Side-chain changes in a nanobody against a muconolactone isomerase domain protein

The target was a muconolactone isomerase domain-containing protein from Bacteroidota: MNRIAVITTKYASNYPDVDFEALKQKEIPMVMKWKEEGIIENFFVRTDANGAMLFFKDMEMEQVANKIESLPFFPYLEKVEYIDLNKIF

The starting binder was a 122-residue nanobody: EVQLVESGGGLVQPGGSLTLSCAASGSISRVDNMAWYRQAPGKKRELVAGIDSGGSTKYMDSVKGRFTISRDNAKNSVYLQMNSLRAEDTAVYYCAARVWIAGPARTLVRYWGQGTLVTVSS

Predicted complex (target, then binder):
């Protein structure tokens, strides 16, 4: 059973003229659709709000990366890492 | 440990042309997708053109027919040929690349370049 961890870093304060609330409203239905499709297992946001972790199920690395790159927040993510994982339990 | 360095920006008159270049260097196994984004003052950052590792391309509608993206895999480089430039093309252009990191782990990382300014004005 494979998982792909997506680890994002964001510093919203570096983009003071970007309306992140408007972007969030466009992004929410996209991510909720992925949850409904069962392709995301877990989603965590850092306590300082400067990043997130998403765990995708049974997908190829490039497919996951393409999905993340379709998100409204993506142009403002300072770094995105994709790590291939084996689920042990 | 991976860096993207853009060049080729500048001031050009409407109807003119520029070529942007971006090279990836560092601990690279291979470069996956590469792309150019742009951001004008007060606007959101938007995808201009993308090219995958096999050479397949995509473009935003307003640049189709005027801009051409290409890559040189031996140099880990991506280029944007911009023709028939218009005032609306004025922006900072950012290189983006997804990079498979050298080493035993399967790790893919997306990096940005520093940006290069393109100004189109008479």
């Amino acid at each position: 059973m494979n998982r792909i961890a997506v680890i994002t870093t964001k510093y919203a304060s570096n983009y003071p003229d970007v309306d992140f609330e408007a972007l969030k409203q466009k992004e929410i239905p996209m991510v909720m659709k992925w949850k409904e499709e069962g392709i995301i297992e877990n989603f965590f946001v850092r306590t300082d709000a400067n990043g997130a972790m998403l765990f995708f199920k049974d997908m190829e690395m490039e497919q996951v990366a393409n999905k993340i790159e379709s998100l409204p927040f993506f142009p403002y993510l300072e770094k995105v890492e994709y790590i291939d994982l084996n689920k042990i339990f | 440990e991976v860096q993207l360095v853009e060049s080729g920006g500048g001031l050009v008159q409407p109807g003119g042309s520029l070529t942007l270049s971006c090279a990836a260097s560092g601990s690279i196994s291979r470069v996956d997708n590469m792309a150019w984004y742009r951001q004008a003052p007060g606007k959101k950052r938007e995808l201009v053109a993308g090219i995958d590792s096999g050479g397949s391309t995509k473009y935003m509608d307003s640049v189709k027919g005027r801009f051409t993206i290409s890559r040189d895999n031996a140099k880990n480089s991506v280029y944007l040929q911009m023709n028939s430039l218009r005032a609306e093309d004025t922006a900072v252009y950012y290189c983006a690349a997804r990079v498979w990191i050298a080493g035993p782990a399967r790790t893919l990382v997306r990096y940005w370049g520093q940006g290069t300014l393109v100004t189109v004005s008479s």

The site combined a helical stretch of the target, Met61 to Glu69, a loop around Phe74 and a strand from Glu78 to Asp84. The binder's CDR3 paired with that strand through backbone hydrogen bonds and reached across to the helix. CDR1 lay near the target's Glu62, and framework residues met the loop. All structures and binding effects described here were computed, and none was measured. Numbering runs sequentially along each chain and follows no antibody scheme. Each candidate was compared with the template, meaning the best design up to that point.

The first candidate combined T107L and R110A in CDR3. Thr107 had only grazed the target's Tyr82 and Ile83, whereas Arg110 lay against its Phe74 and Val80 and paired with the Val80 backbone. Our model estimated that these changes greatly diminished binding. No reliable pose emerged. Losing the arginine's packing was a plausible cause, though the two changes were not separated.

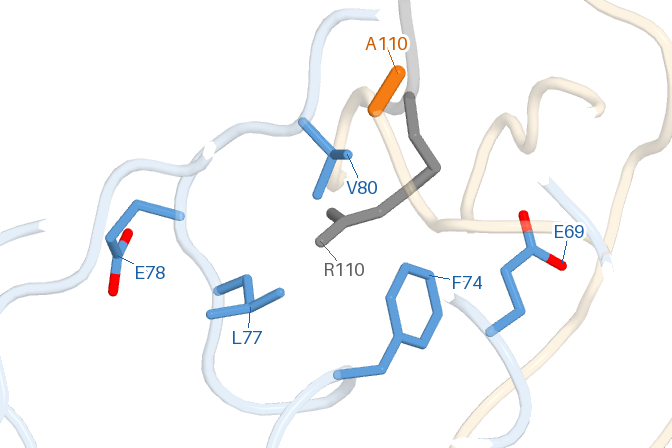
R110A overlaid on the template's pose, with the old side chain gray, the new one orange and target residues, including Glu69, Phe74 and Val80, blue. Only one of the repeated predictions is pictured each time, with dashes for its possible hydrogen bonds; a bond that most other predictions lack is treated as absent in the text.

Next came W100Y and I101L, also in CDR3. Trp100 had rested on the target's Met61, and Ile101 had no lasting contact. This candidate was predicted to gain affinity and became the template. Tyr100 kept the Met61 contact while packing against and hydrogen bonding to the target's Glu62, which the binder's Asp32 now touched too. Leu101 still had no steady partner, so the tyrosine hydroxyl seemed the likelier contributor, although neither change was tried alone.

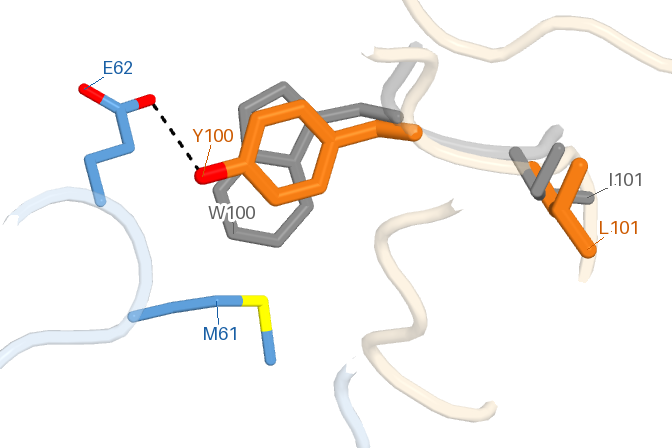
W100Y and I101L beside the target's Met61 and Glu62.

In CDR1, D32S replaced an aspartate that sat against the target's similarly charged Glu62. With this change the binder appeared to bind more tightly in the model, and the serine was carried forward. Ser32 hydrogen bonded to Glu62, whose salt bridge switched from the binder's Arg30 to its Arg98, while framework Trp112 lost contact with the target's Phe74. Exchanging charge repulsion for a hydrogen bond probably explained the gain.

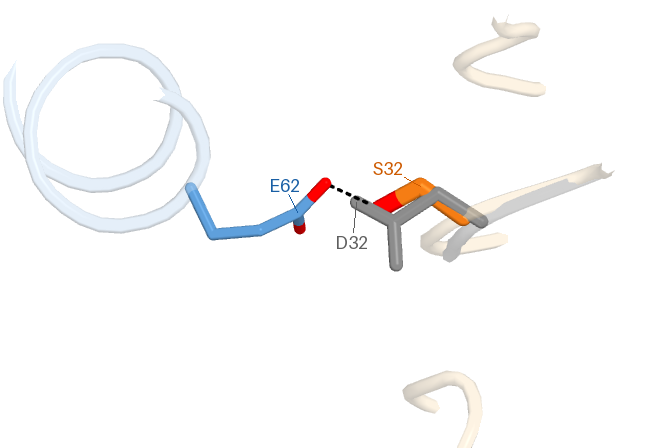
D32S beside the target's Glu62.

R110K kept the positive charge at the binder position that lay on the target's Phe74 and Val80. With lysine in place, predicted binding was far weaker than for the template. The model could not place the binder with confidence. Charge alone seemed insufficient here, perhaps because arginine's flat guanidinium group suits an aromatic neighbor better than lysine's amine does.

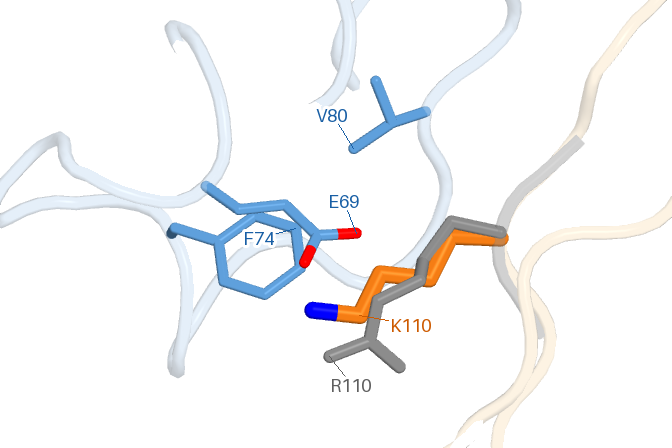
R110K overlaid on the template's pose, near the target's Glu69, Phe74 and Val80.

Y100R and R110E together replaced the tyrosine on the target's Met61 and Glu62 and the arginine on its Phe74 and Val80. Binding was expected to decrease sharply relative to the template. The binder took a different pose, in which Arg100 formed a salt bridge with the target's Glu62 and touched its Tyr82, while Glu110 found no stable partner. An acid near the target's Glu69 may have been unfavorable, but either change could have caused the loss.

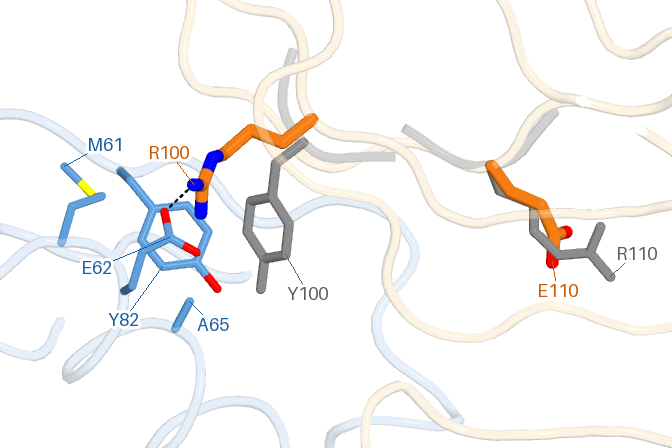
Y100R and R110E near the target's Met61, Glu62, Ala65 and Tyr82, with the template overlaid on the candidate's pose.

S32W put a large aromatic group where the binder's serine had hydrogen bonded to the target's Glu62. The computed result was much poorer binding. The binder sat differently, with Trp32 against the target's Glu69 and Phe74, suggesting that the original arrangement had no room for an indole.

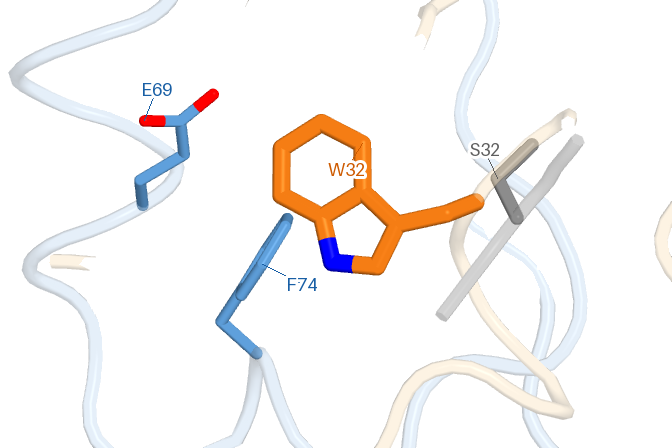
S32W near the target's Glu69 and Phe74, with the template overlaid on the candidate's pose.

V109Y changed the CDR3 valine that lay across Lys79 and Glu81 of the target strand. Our model estimated that it diminished binding severely. In an altered pose, Tyr109 retained only the Lys79 contact. Valine is compact and favors an extended backbone, which may have helped hold the paired strands in place.

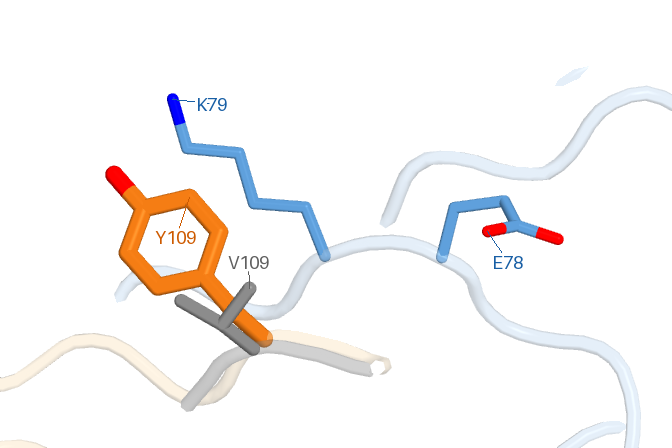
V109Y near the target's Glu78 and Lys79, with the template overlaid on the candidate's pose.

S32T came with R98K in CDR3. Ser32 had hydrogen bonded to the target's Glu62, and Arg98 had spanned the target helix, forming salt bridges with Glu62 and Glu69, leaning on Ala65 and Glu69, and hydrogen bonding to Asn66. The candidate was predicted to lose a great deal of affinity. In its new pose, Lys98 touched the target's Phe74 and bonded to the backbone there and at Pro75, while Thr32 merely brushed the target's Glu69 and Phe74. Lysine probably could not reproduce arginine's spread of polar contacts, though threonine's branching may also have mattered.

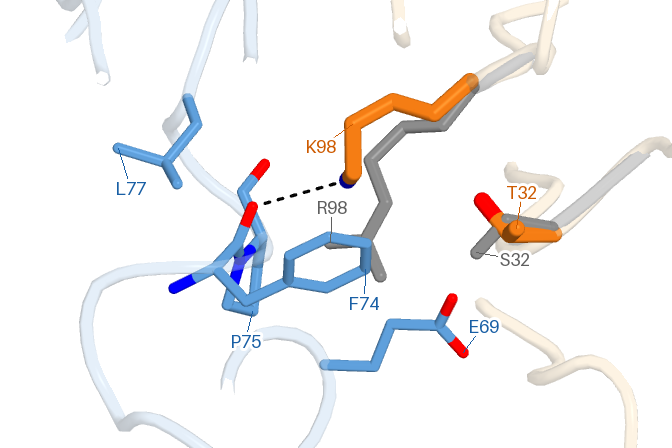
S32T and R98K near the target's Glu69, Phe74, Pro75 and Leu77, with the template overlaid on the candidate's pose.

L108I altered the CDR3 leucine that nestled against the target's Met61 and Tyr82 and paired with the Tyr82 backbone. The modelled binder appeared to bind far less tightly. Ile108 kept the same contacts, but the binder's Arg98 and Tyr100 lost their packing against the target's Glu69 and Met61, respectively. Branching closer to the backbone may have disturbed the surrounding fit, although the contacts hardly explained so large a loss.

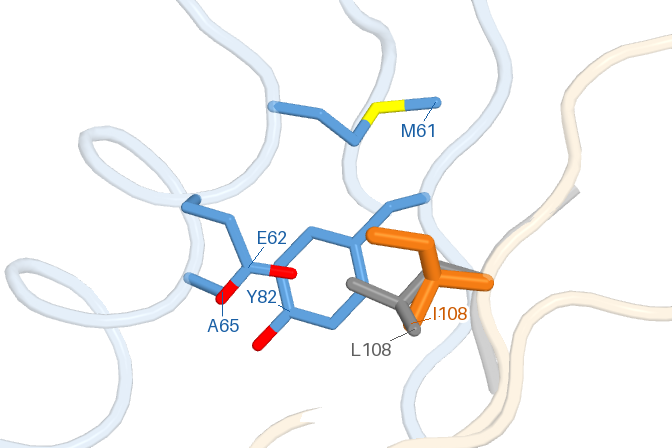
L108I among the target's Met61, Glu62, Ala65 and Tyr82.

R110F placed a neutral ring where the binder's arginine had met the target's Phe74 and Val80. With phenylalanine in place, predicted binding was stronger, and this candidate became the template. Phe110 lay against the target's Glu69 and Phe74 and kept the backbone bond to Val80. Meanwhile the binder's Tyr37 no longer touched Phe74, and its Arg98 stopped packing against Glu69. Taken with the lysine result, this suggested that a flat face mattered more here than a positive charge.

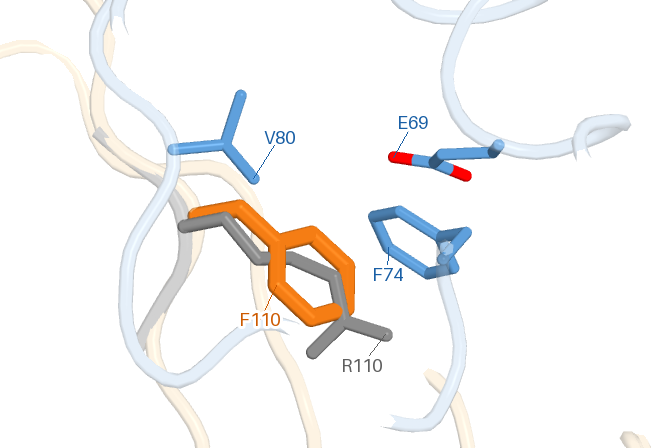
R110F beside the target's Glu69, Phe74 and Val80.

R106K shortened a CDR3 side chain that touched the target's Met61 and formed a salt bridge with its Asp84. Binding was expected to stay about level, and the template was kept. Lys106 only skimmed the target's Met61, Tyr82 and Asp84, so the salt bridge had probably contributed little, as often happens when water competes for the charges.

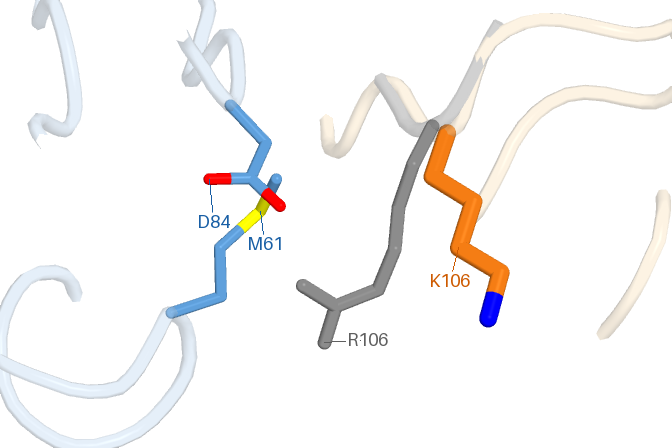
R106K near the target's Met61 and Asp84.

L108K introduced a charge where the binder's leucine sat against the target's Met61 and Tyr82. The prediction came down to much poorer binding. There was no dependable pose to inspect, but pressing an amine into that hydrophobic patch would likely carry a high cost in lost hydration.

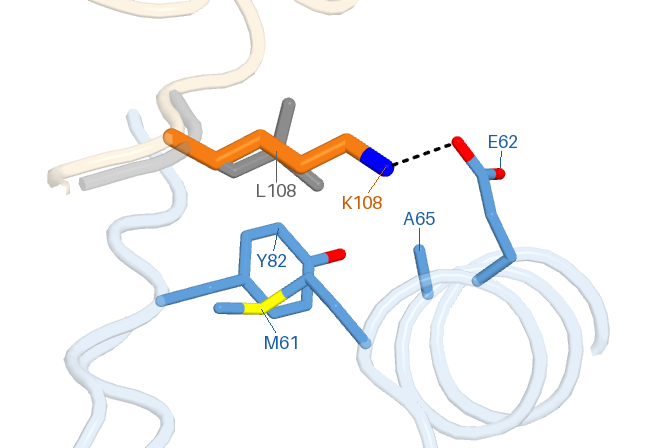
L108K with the target's Met61, Glu62, Ala65 and Tyr82.

S32N exchanged the binder hydroxyl that bonded to the target's Glu62 for an amide. Our model estimated that binding was essentially unchanged, and serine stayed. Asn32 also hydrogen bonded to Glu62, whose salt bridge moved from the binder's Arg98 back to Arg30. Since asparagine is close to aspartate in size, this supported the idea that charge had been the starting residue's drawback.

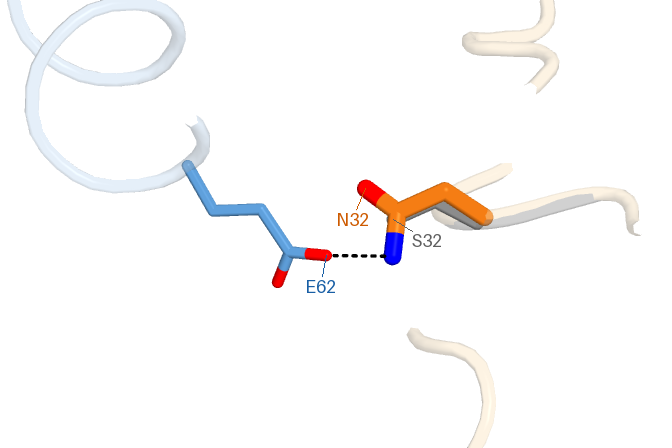
S32N beside the target's Glu62.

S32H offered the target's Glu62 an imidazole in place of the same serine hydroxyl. This candidate was predicted to lose affinity by a wide margin. His32 both hydrogen bonded to Glu62 and pressed against it, while the binder's Tyr100 lost its packing there. The ring may have crowded the tyrosine, at a cost the hydrogen bond could not offset.

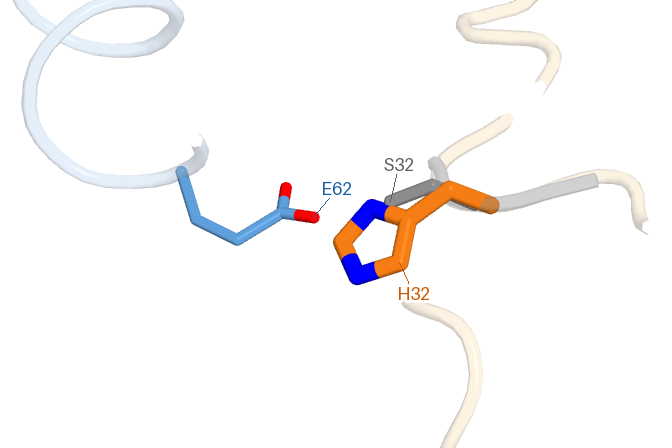
S32H beside the target's Glu62.

S32R and Y100F removed the binder hydroxyls that bonded to the target's Glu62, keeping a ring where tyrosine had rested on Met61 and Glu62. In the model, the binder appeared to hold the target much less tightly. Arg32 formed a salt bridge with Glu62, but Phe100 had no persistent contact. The binder also lost hydrogen bonds from Arg45 to the target's Tyr76 and from Arg98 to its Asn66, and Phe110 left the target's Glu69. Arginine's bulk, the missing tyrosine hydroxyl or both could have been responsible.

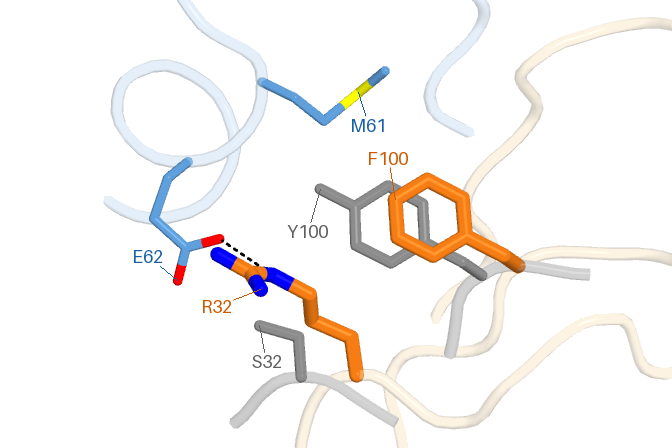
S32R and Y100F near the target's Met61 and Glu62.

S32N was then paired with R98N, replacing the serine on the target's Glu62 and the arginine that engaged its Glu62, Ala65, Asn66 and Glu69. Binding was expected to fall far below the template's. Asn98 made only a hydrogen bond to Glu69, and Asn32 rested against Glu62. The binder's Arg30 regained its salt bridge to Glu62, and Phe110 shifted its packing from the target's Glu69 to Val80. Because S32N alone had been tolerated, losing Arg98's reach and charge was the likely cause.

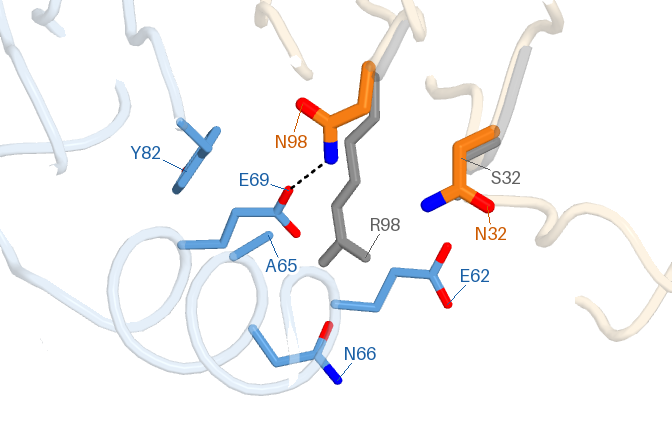
S32N and R98N with the target's Glu62, Ala65, Asn66, Glu69 and Tyr82.

R106G and F110H changed the binder arginine on the target's Met61 and Asp84 and the phenylalanine on its Glu69 and Phe74. With both in place, predicted binding was about the same, and the template was retained. Gly106 scarcely reached Met61, while His110 kept the Phe74 contact and the backbone bond to the target's Val80. The binder's Arg98 again leaned on Glu69. This fitted a dispensable side chain at 106 and a preference for flat groups at 110, though opposing effects could have cancelled.

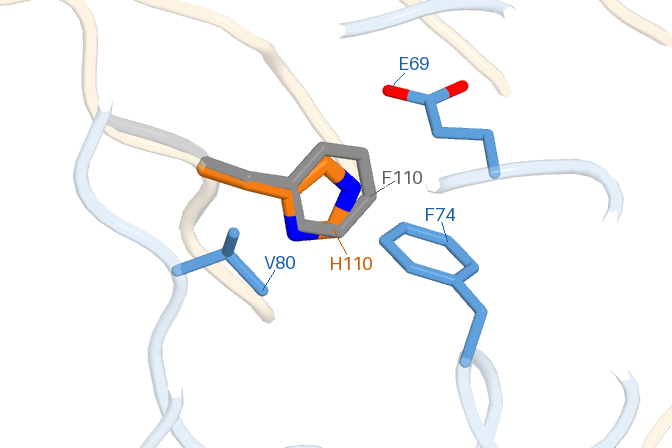
F110H beside the target's Glu69, Phe74 and Val80.

The best design overall carried D32S, W100Y, I101L and R110F. It had a confidently modelled interface and ranked far above the start in predicted binding. Its sequence was: EVQLVESGGGLVQPGGSLTLSCAASGSISRVSNMAWYRQAPGKKRELVAGIDSGGSTKYMDSVKGRFTISRDNAKNSVYLQMNSLRAEDTAVYYCAARVYLAGPARTLVFYWGQGTLVTVSS

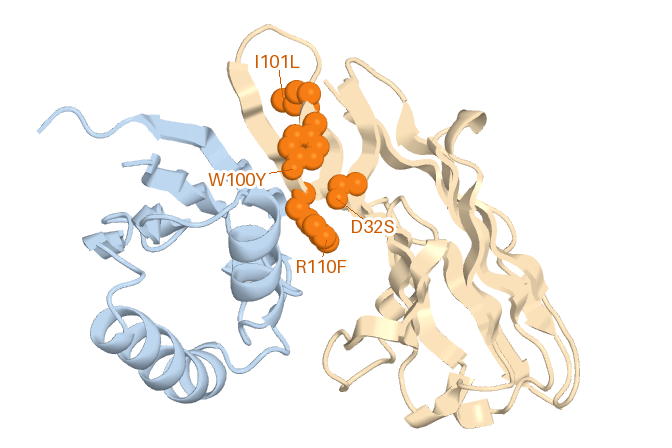
The final complex, with the target pale blue, the binder pale orange and the side chains from D32S, W100Y, I101L and R110F as orange spheres.

For this target, the predictions favored a CDR3 whose backbone paired with the strand at the target's Val80 and Tyr82, while framework Arg45 and Trp112 met the adjoining loop. Along that CDR3 stretch they preferred leucine at 108 against the target's Met61 and Tyr82, compact valine at 109, and a flat side chain at 110 against its Phe74, with phenylalanine ahead of arginine. Facing the acidic helix, they favored arginine at binder position 98, tyrosine at 100 (introduced only together with Leu101), and a small, neutral hydrogen bond donor, serine or asparagine, at 32. Binder position 106 looked tolerant. The predictions argued against an acid or a bulky residue at 32, shortening Arg98, isoleucine or lysine at 108, tyrosine at 109 and lysine at 110, so even conservative changes called for attention to shape.